Q: The target is the transcriptional repressor NrdR: MRCPKCGATKSSVIDSRQAEEGNTIRRRRECDECQHRFTTYERVEERTLVVVKKDGTREQFSRDKIFNGIIRSAQKRPVSSDEINMVVNRIEQKLRGRNENEIQSEDIGSLVMEELAELDEITYVRFASVYRSFKDVSELESLLQQITQSSKKKKER

The starting minibinder is: SVNYDGLSPEERAAAIAAERKETAKLNKELARLMRMWAAGEGDAEEVLRKIMAVLKKMRKYDDPHF

Structure prediction before any mutation:
Amino acid sequence: MRCPKCGATKSSVIDSRQAEEGNTIRRRRECDECQHRFTTYERVEERTLVVVKKDGTREQFSRDKIFNGIIRSAQKRPVSSDEINMVVNRIEQKLRGRNENEIQSEDIGSLVMEELAELDEITYVRFASVYRSFKDVSELESLLQQITQSSKKKKER
Amino acid sequence: SVNYDGLSPEERAAAIAAERKETAKLNKELARLMRMWAAGEGDAEEVLRKIMAVLKKMRKYDDPHF
């Protein structure tokens, strides 16, 4: 860390405190050469995620695209924007937890389907219909059977 | 997906309102058909074909771009 006064690279930490709800460490430093005191902030660098589309094009990961994809399928459903944001947060955390900088768009769609299956059955089926592009009734039947088996233990509808 | 390019503000507002009205109607029909299927009401293949038809109509409104 270079001293802003003299450019020396050696300094000593004289105080450390958490800031921004634990997301940042605020440090007081003293330059070993000129004794100038200065403050630095440390935060975890977020890796850039790149999404690889089916056609091979690459785009930067976007939370908003996932959110908007879900909200269209959830239109007029009892699914709040807060619930959708929590789904998007969990998906982002899973993707960033991988040791990879490139994500297949198919993996994102699969993660969304896993989350929606627990959130709202209609939203799930609507999203799956677009994402999977069902061509025959057997694919739809399999999806509905999975939903029905889960619902028999929990839901009264 | 629905393309609103080239529409006046009034035409865009009307198109969005019609889309929301149609989506609400399709949601109700989908929910009804899924309840029928789960309850074993009616002919199972016919109910499934009707669900597919509703989902096909909804695809133009439900466009997930990731």

A: All structures and outcomes here are a model's predictions, plausible but not measured.

Q: In the binder's tail loop, P64 touches target F127 and V130. Binder F66 lies against target K65, I66, I108, G109 and F127, and its backbone hydrogen-bonds to K53. Would binding be better or worse after P64A and F66Q?

A: Worse, the model predicts. The variant has no reliable placement. Shrinking the proline and making the aromatic position polar probably sacrifices nonpolar packing.

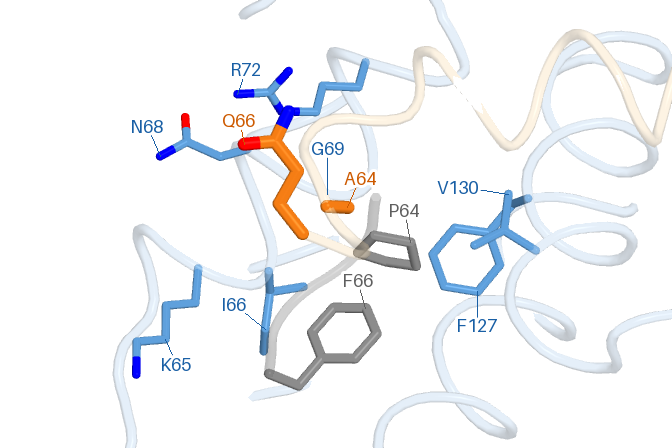
P64A and F66Q overlaid on the earlier pose near target I66, F127 and V130, with old side chains gray, new ones orange and target residues blue. Only one of the repeated predictions is pictured each time, with dashes for its possible hydrogen bonds; some don't hold up in repeat predictions, and the text doesn't count them.

Q: On binder helix 2, L55 touches target V125, R126 and S129, while R59 hydrogen-bonds to target S129 and the F134 backbone. Evaluate L55F with R59K: better binder, worse binder, or equivalent?

A: A worse binder is predicted, with no dependable pose. Phenylalanine may crowd the target helix, though either edit could be responsible.

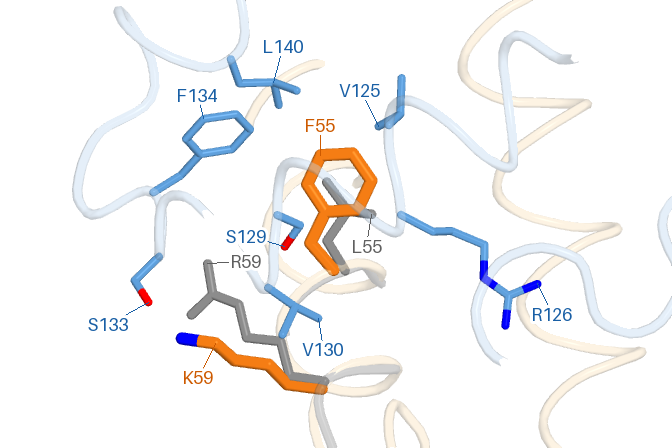
L55F and R59K overlaid on the earlier pose near target V125, S129 and F134.

Q: Further along helix 2, D62 forms a salt bridge with target R126. If we make D62W and also replace that same leucine through L55W, do we lose affinity?

A: Yes, predicted affinity falls, and the docking is uncertain. Excess bulk and the lost charge pair are both plausible causes.

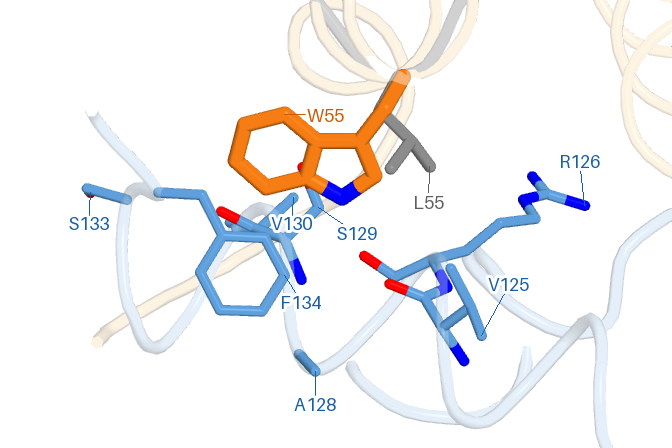
L55W overlaid on the earlier pose near target V125, R126 and S129.

Q: Binder T23, on helix 1, touches target Q75, and I51, on helix 2, touches target L140. I'm deciding whether to order the T23V, I51V variant. Does it bind better or worse?

A: Better; predicted binding improves, and both edits carry forward. V23 reaches target K76 as well as Q75, and V51 keeps target L140. Binder W37 adds target E141, and M52 adds target K135 and D136. Valine at 23 may suit the carbon stretches of its polar neighbours, but its effect isn't isolated.

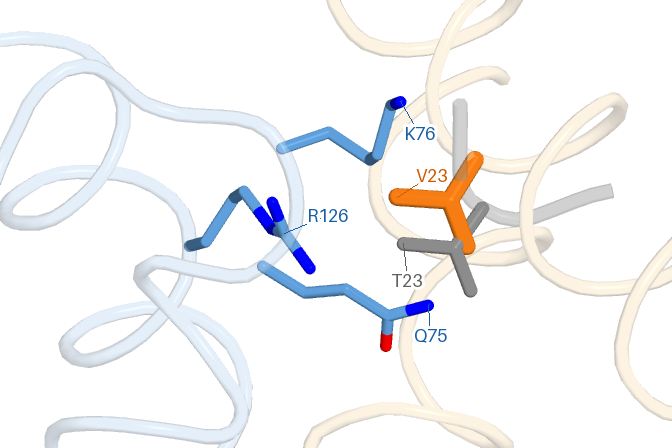
T23V beside target Q75 and K76.

Q: M34, on binder helix 1, meets target I122, V125 and L144. L48, on helix 2, meets target V137, L140 and E141. Is M34Q with L48P enhancing, neutral, or detrimental for affinity?

A: Strongly detrimental in the prediction, with no trustworthy complex. Glutamine brings a polar group to a greasy surface, and proline probably disrupts the helix.

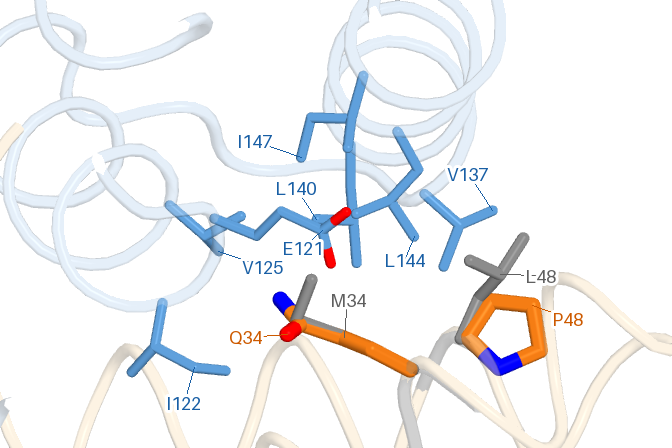
M34Q and L48P overlaid on the earlier pose near target I122, V125, V137 and L140.

Q: Binder V23 touches target Q75 and K76, L48 rests on target L140, and R59 bonds to target S129 and F134. Would binding be better or worse after V23N, L48M and R59M?

A: Far worse, according to the model, which cannot settle on a pose. Poorer packing at 23 or 48 could contribute, but the edits can't be separated.

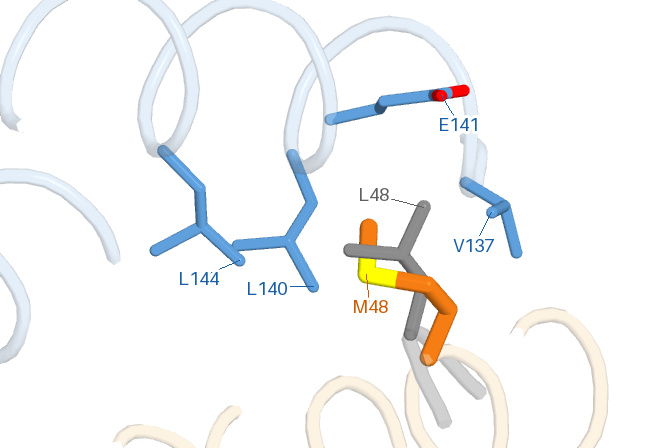
L48M beside target V137, L140 and E141.

Q: On binder helix 1, N27 hydrogen-bonds to target R126 and the Q75 backbone. D62 pairs with target R126, and F66 covers the patch around target I108. How do you evaluate N27R, D62A and F66L?

A: A much worse binder is expected, and its placement is unclear. Adding positive charge and removing negative charge near target R126 is probably unfavorable, and leucine may fill the tail's site less well.

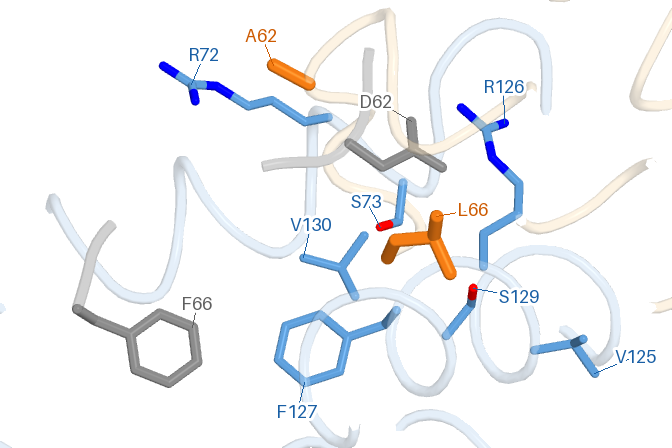
F66L and D62A overlaid on the earlier pose near target R126, F127 and V130.

Q: Binder A24, on helix 1, touches target K76, N27 bonds to target Q75 and R126, and V51 meets target L140. If we make A24G, N27D and V51I, do we lose affinity?

A: No, we gain it in the prediction, and this becomes the best design so far. D27 forms salt bridges with target R77 and R126 and leans on K76. G24 only grazes target K76, and the restored I51 keeps target L140. An acid matching this basic patch is the likeliest explanation, though it isn't tested alone.

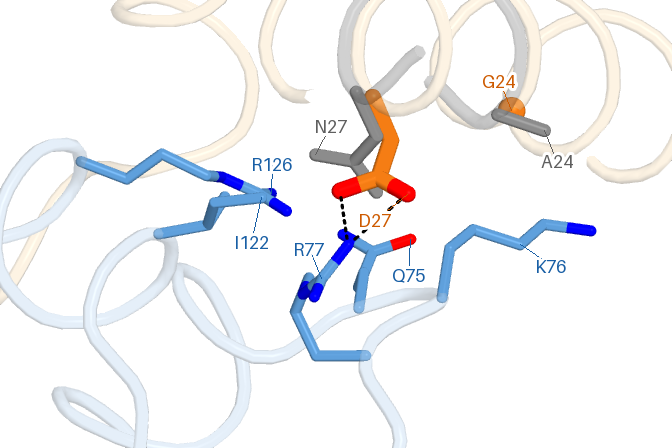
N27D and A24G beside target K76, R77 and R126.

Q: A38, on binder helix 1, just brushes target T148, as Y61, on helix 2, does target R72. If I order A38G with Y61G, should I expect better or worse binding?

A: Worse; predicted binding drops sharply. G38 still brushes its neighbour, and G61 has no lasting contact. Binder D27 loses its bridge to target R126, and R59 loses hydrogen bonds. Glycines may loosen the helices that position the interface.

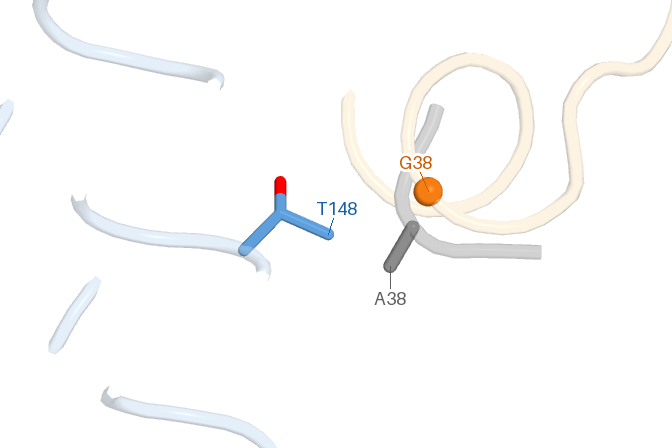
A38G beside target T148.

Q: Binder I51 sits on target L140, and F66 on target K65, I108, G109 and F127. Classify I51K with F66A: enhancing, neutral, or detrimental?

A: Highly detrimental, as modelled, with no credible pose. Lysine probably puts charge into a nonpolar contact, while alanine removes the tail's ring.

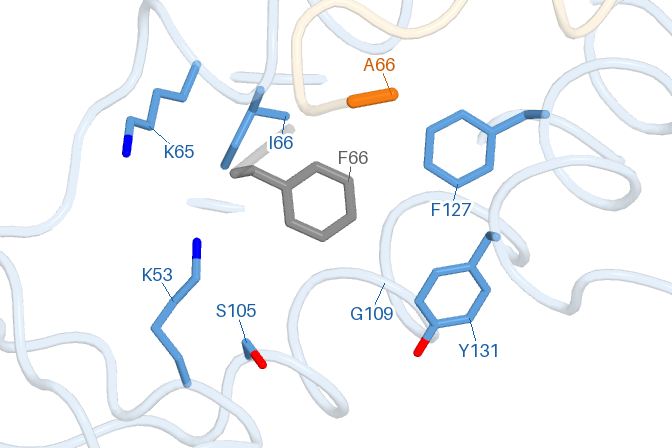
F66A overlaid on the earlier pose near target K65, G109 and F127.

Q: W37, on binder helix 1, touches target E141 and L144. M52, on helix 2, touches target F134, D136, V137 and L140. Would binding be better or worse after W37F and M52T?

A: Much worse, by prediction, and the arrangement is unresolved. Both replacements are smaller and may fall short of this largely nonpolar surface.

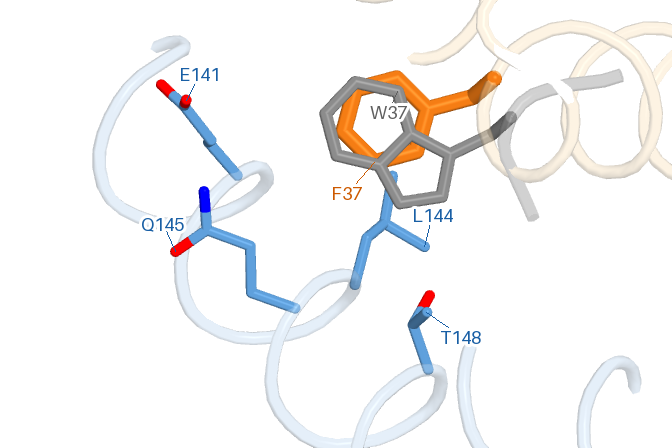
W37F beside target E141 and L144.

Q: Binder D27 bridges target R77 and R126, and the backbone of D63, in the tail, hydrogen-bonds to target R72. Evaluate D27E with D63A: better, worse, or equivalent?

A: A worse binder, the model suggests. E27 keeps target K76 and R77 but loses the R126 bridge, and A63 only skims target R72 and V130. The longer acid may fit less well between the arginines, although the lost tail bond could also matter.

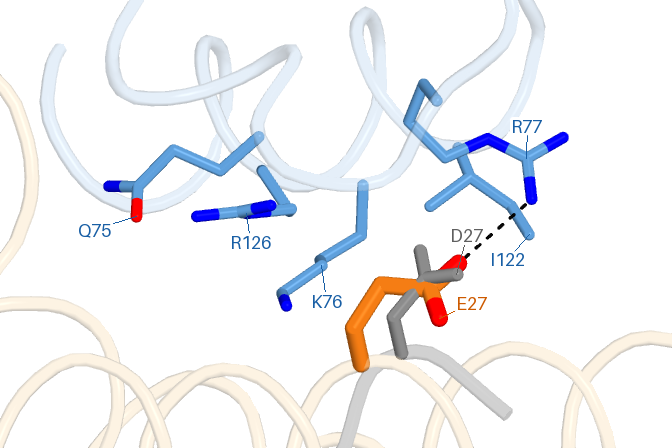
D27E beside target K76, R77 and R126.

Q: Binder Y61 grazes target R72, and H65, in the tail, grazes target K65. If we make Y61F and H65N, do we lose affinity?

A: Yes, computed affinity falls. F61 stays marginal, N65 gains a hydrogen bond to target K53, and binder P64 leaves target G69. These contacts don't clearly explain the decline.

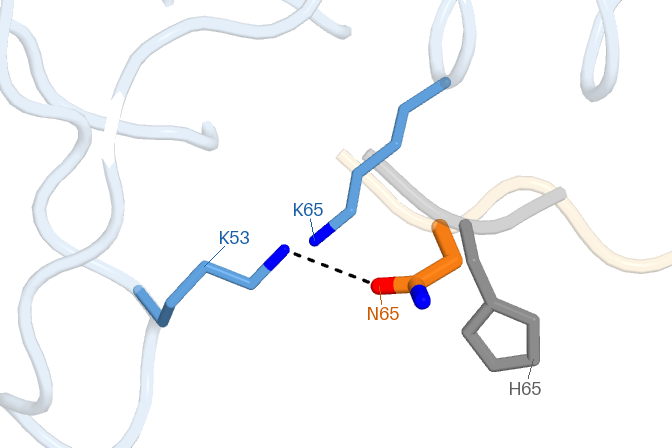
H65N beside target K53 and K65.

Q: Binder M34 lies against target E121, I122 and V125, and L55 against target V125, R126, S129 and L140. I'm considering ordering M34Y with L55F. Does it bind better or worse than the best design so far?

A: Worse; modelled binding drops steeply, and no convincing pose emerges. The rings probably overcrowd the area around target V125.

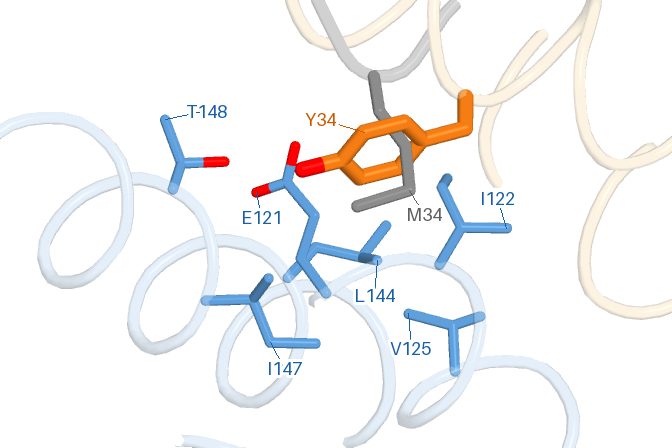
M34Y beside target E121, I122 and V125.

Q: In the tail, H65 hardly reaches target K65, while F66 contacts target K53, K65, I108, G109 and F127. How would you classify H65W with F66Y?

A: Neutral in the prediction, so neither is kept. W65 settles against target I66, I108, V112, F127 and Y131. Y66 touches target V51, K53, E59, K65 and I108 and hydrogen-bonds to the S62 backbone. Target R72 gains salt bridges, but binder D27, L30 and L55 lose contacts with target R126, perhaps cancelling the gains.

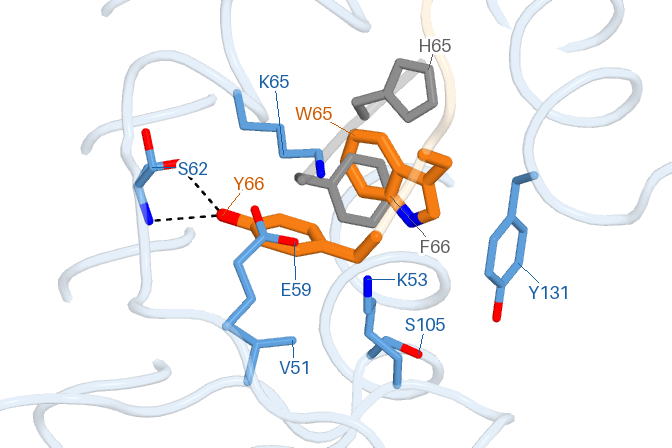
H65W and F66Y beside target K53, S62, K65 and Y131.

Q: E22, on binder helix 1, has no consistent target contact, and M58, on helix 2, rests on target R126. Would binding be better or worse after E22D and M58L?

A: Better, the model predicts, and both are kept. D22 stays off the target and L58 still meets target R126, so the contacts don't explain the gain. The less flexible leucine might help.

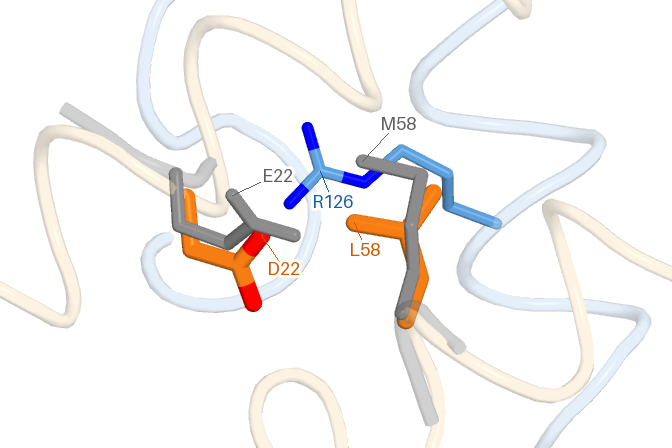
M58L and E22D with target R126.

Q: E19, on binder helix 1, brushes target Q75, and R59 hydrogen-bonds to target S129 and F134. Evaluate E19D with R59I: better, worse, or equivalent?

A: A better binder is predicted, and both edits carry forward. Neither new residue holds a steady contact. The arginine's hydrogen bonds appear dispensable, but the improvement is unexplained.

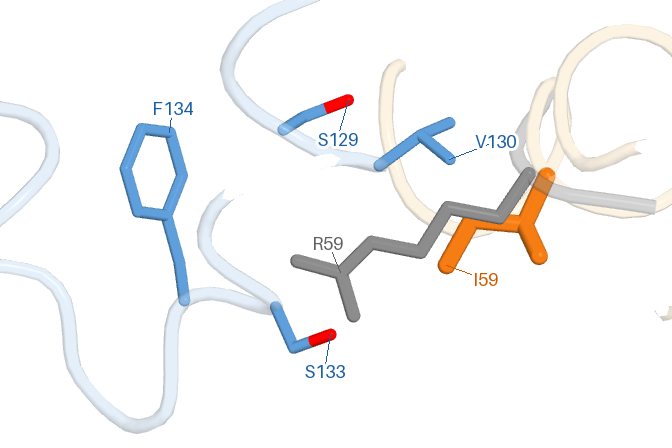
R59I near target S129, V130 and F134.

Q: R20, on binder helix 1, lightly touches target Q75 and K76, and Y61 skims target R72. If we make R20D and Y61H, do we lose affinity?

A: Yes, predicted affinity falls a long way. Yet D20 gains a salt bridge with target K76, H61 still skims target R72, and the tail adds contacts. The contacts don't account for the loss.

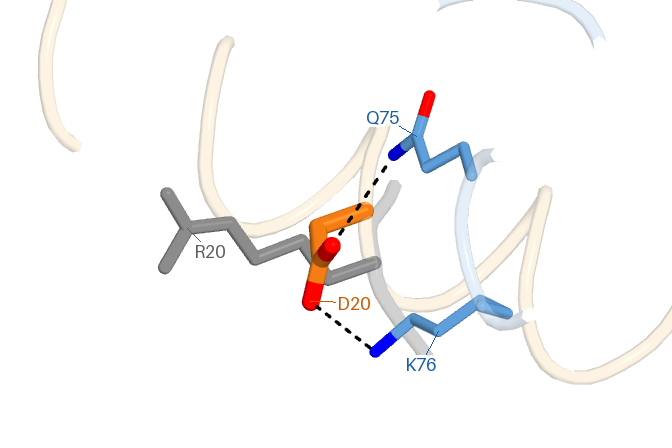
R20D beside target Q75 and K76.

Q: Which design comes out best overall?

A: The one carrying E19D, E22D, T23V, A24G, N27D, M58L and R59I. It is predicted to bind far better than the start, with a confidently modelled interface: SVNYDGLSPEERAAAIAADRKDVGKLDKELARLMRMWAAGEGDAEEVLRKIMAVLKKLIKYDDPHF

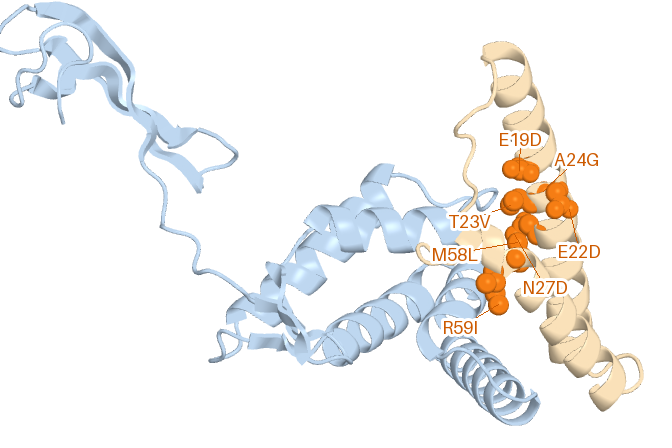
The final complex, with the target pale blue, the binder pale orange and side chains that differ from the start as orange spheres.

Q: What does this target want from a binder?

A: The predictions favor acids facing its arginines: a short aspartate at binder position 27 between target R77 and R126, and D62 also pairing with R126. They favor nonpolar side chains along its helices, with binder L30, M34, L55 and L58 around target I122, V125 and R126, and binder W37, L48, I51 and M52 around target V137, L140 and L144. Valine suits binder position 23, and 59 needs no arginine.

An aromatic residue at binder position 66 and tyrosine at 61 look worth keeping, although neither holds a steady contact in the final model. Because edits come in groups, each rule is an inference, but the predictions favor avoiding rings at 34 and 55, positive charge at 27, polar or charged replacements in the nonpolar face, proline at 48, and glycines at 38 and 61.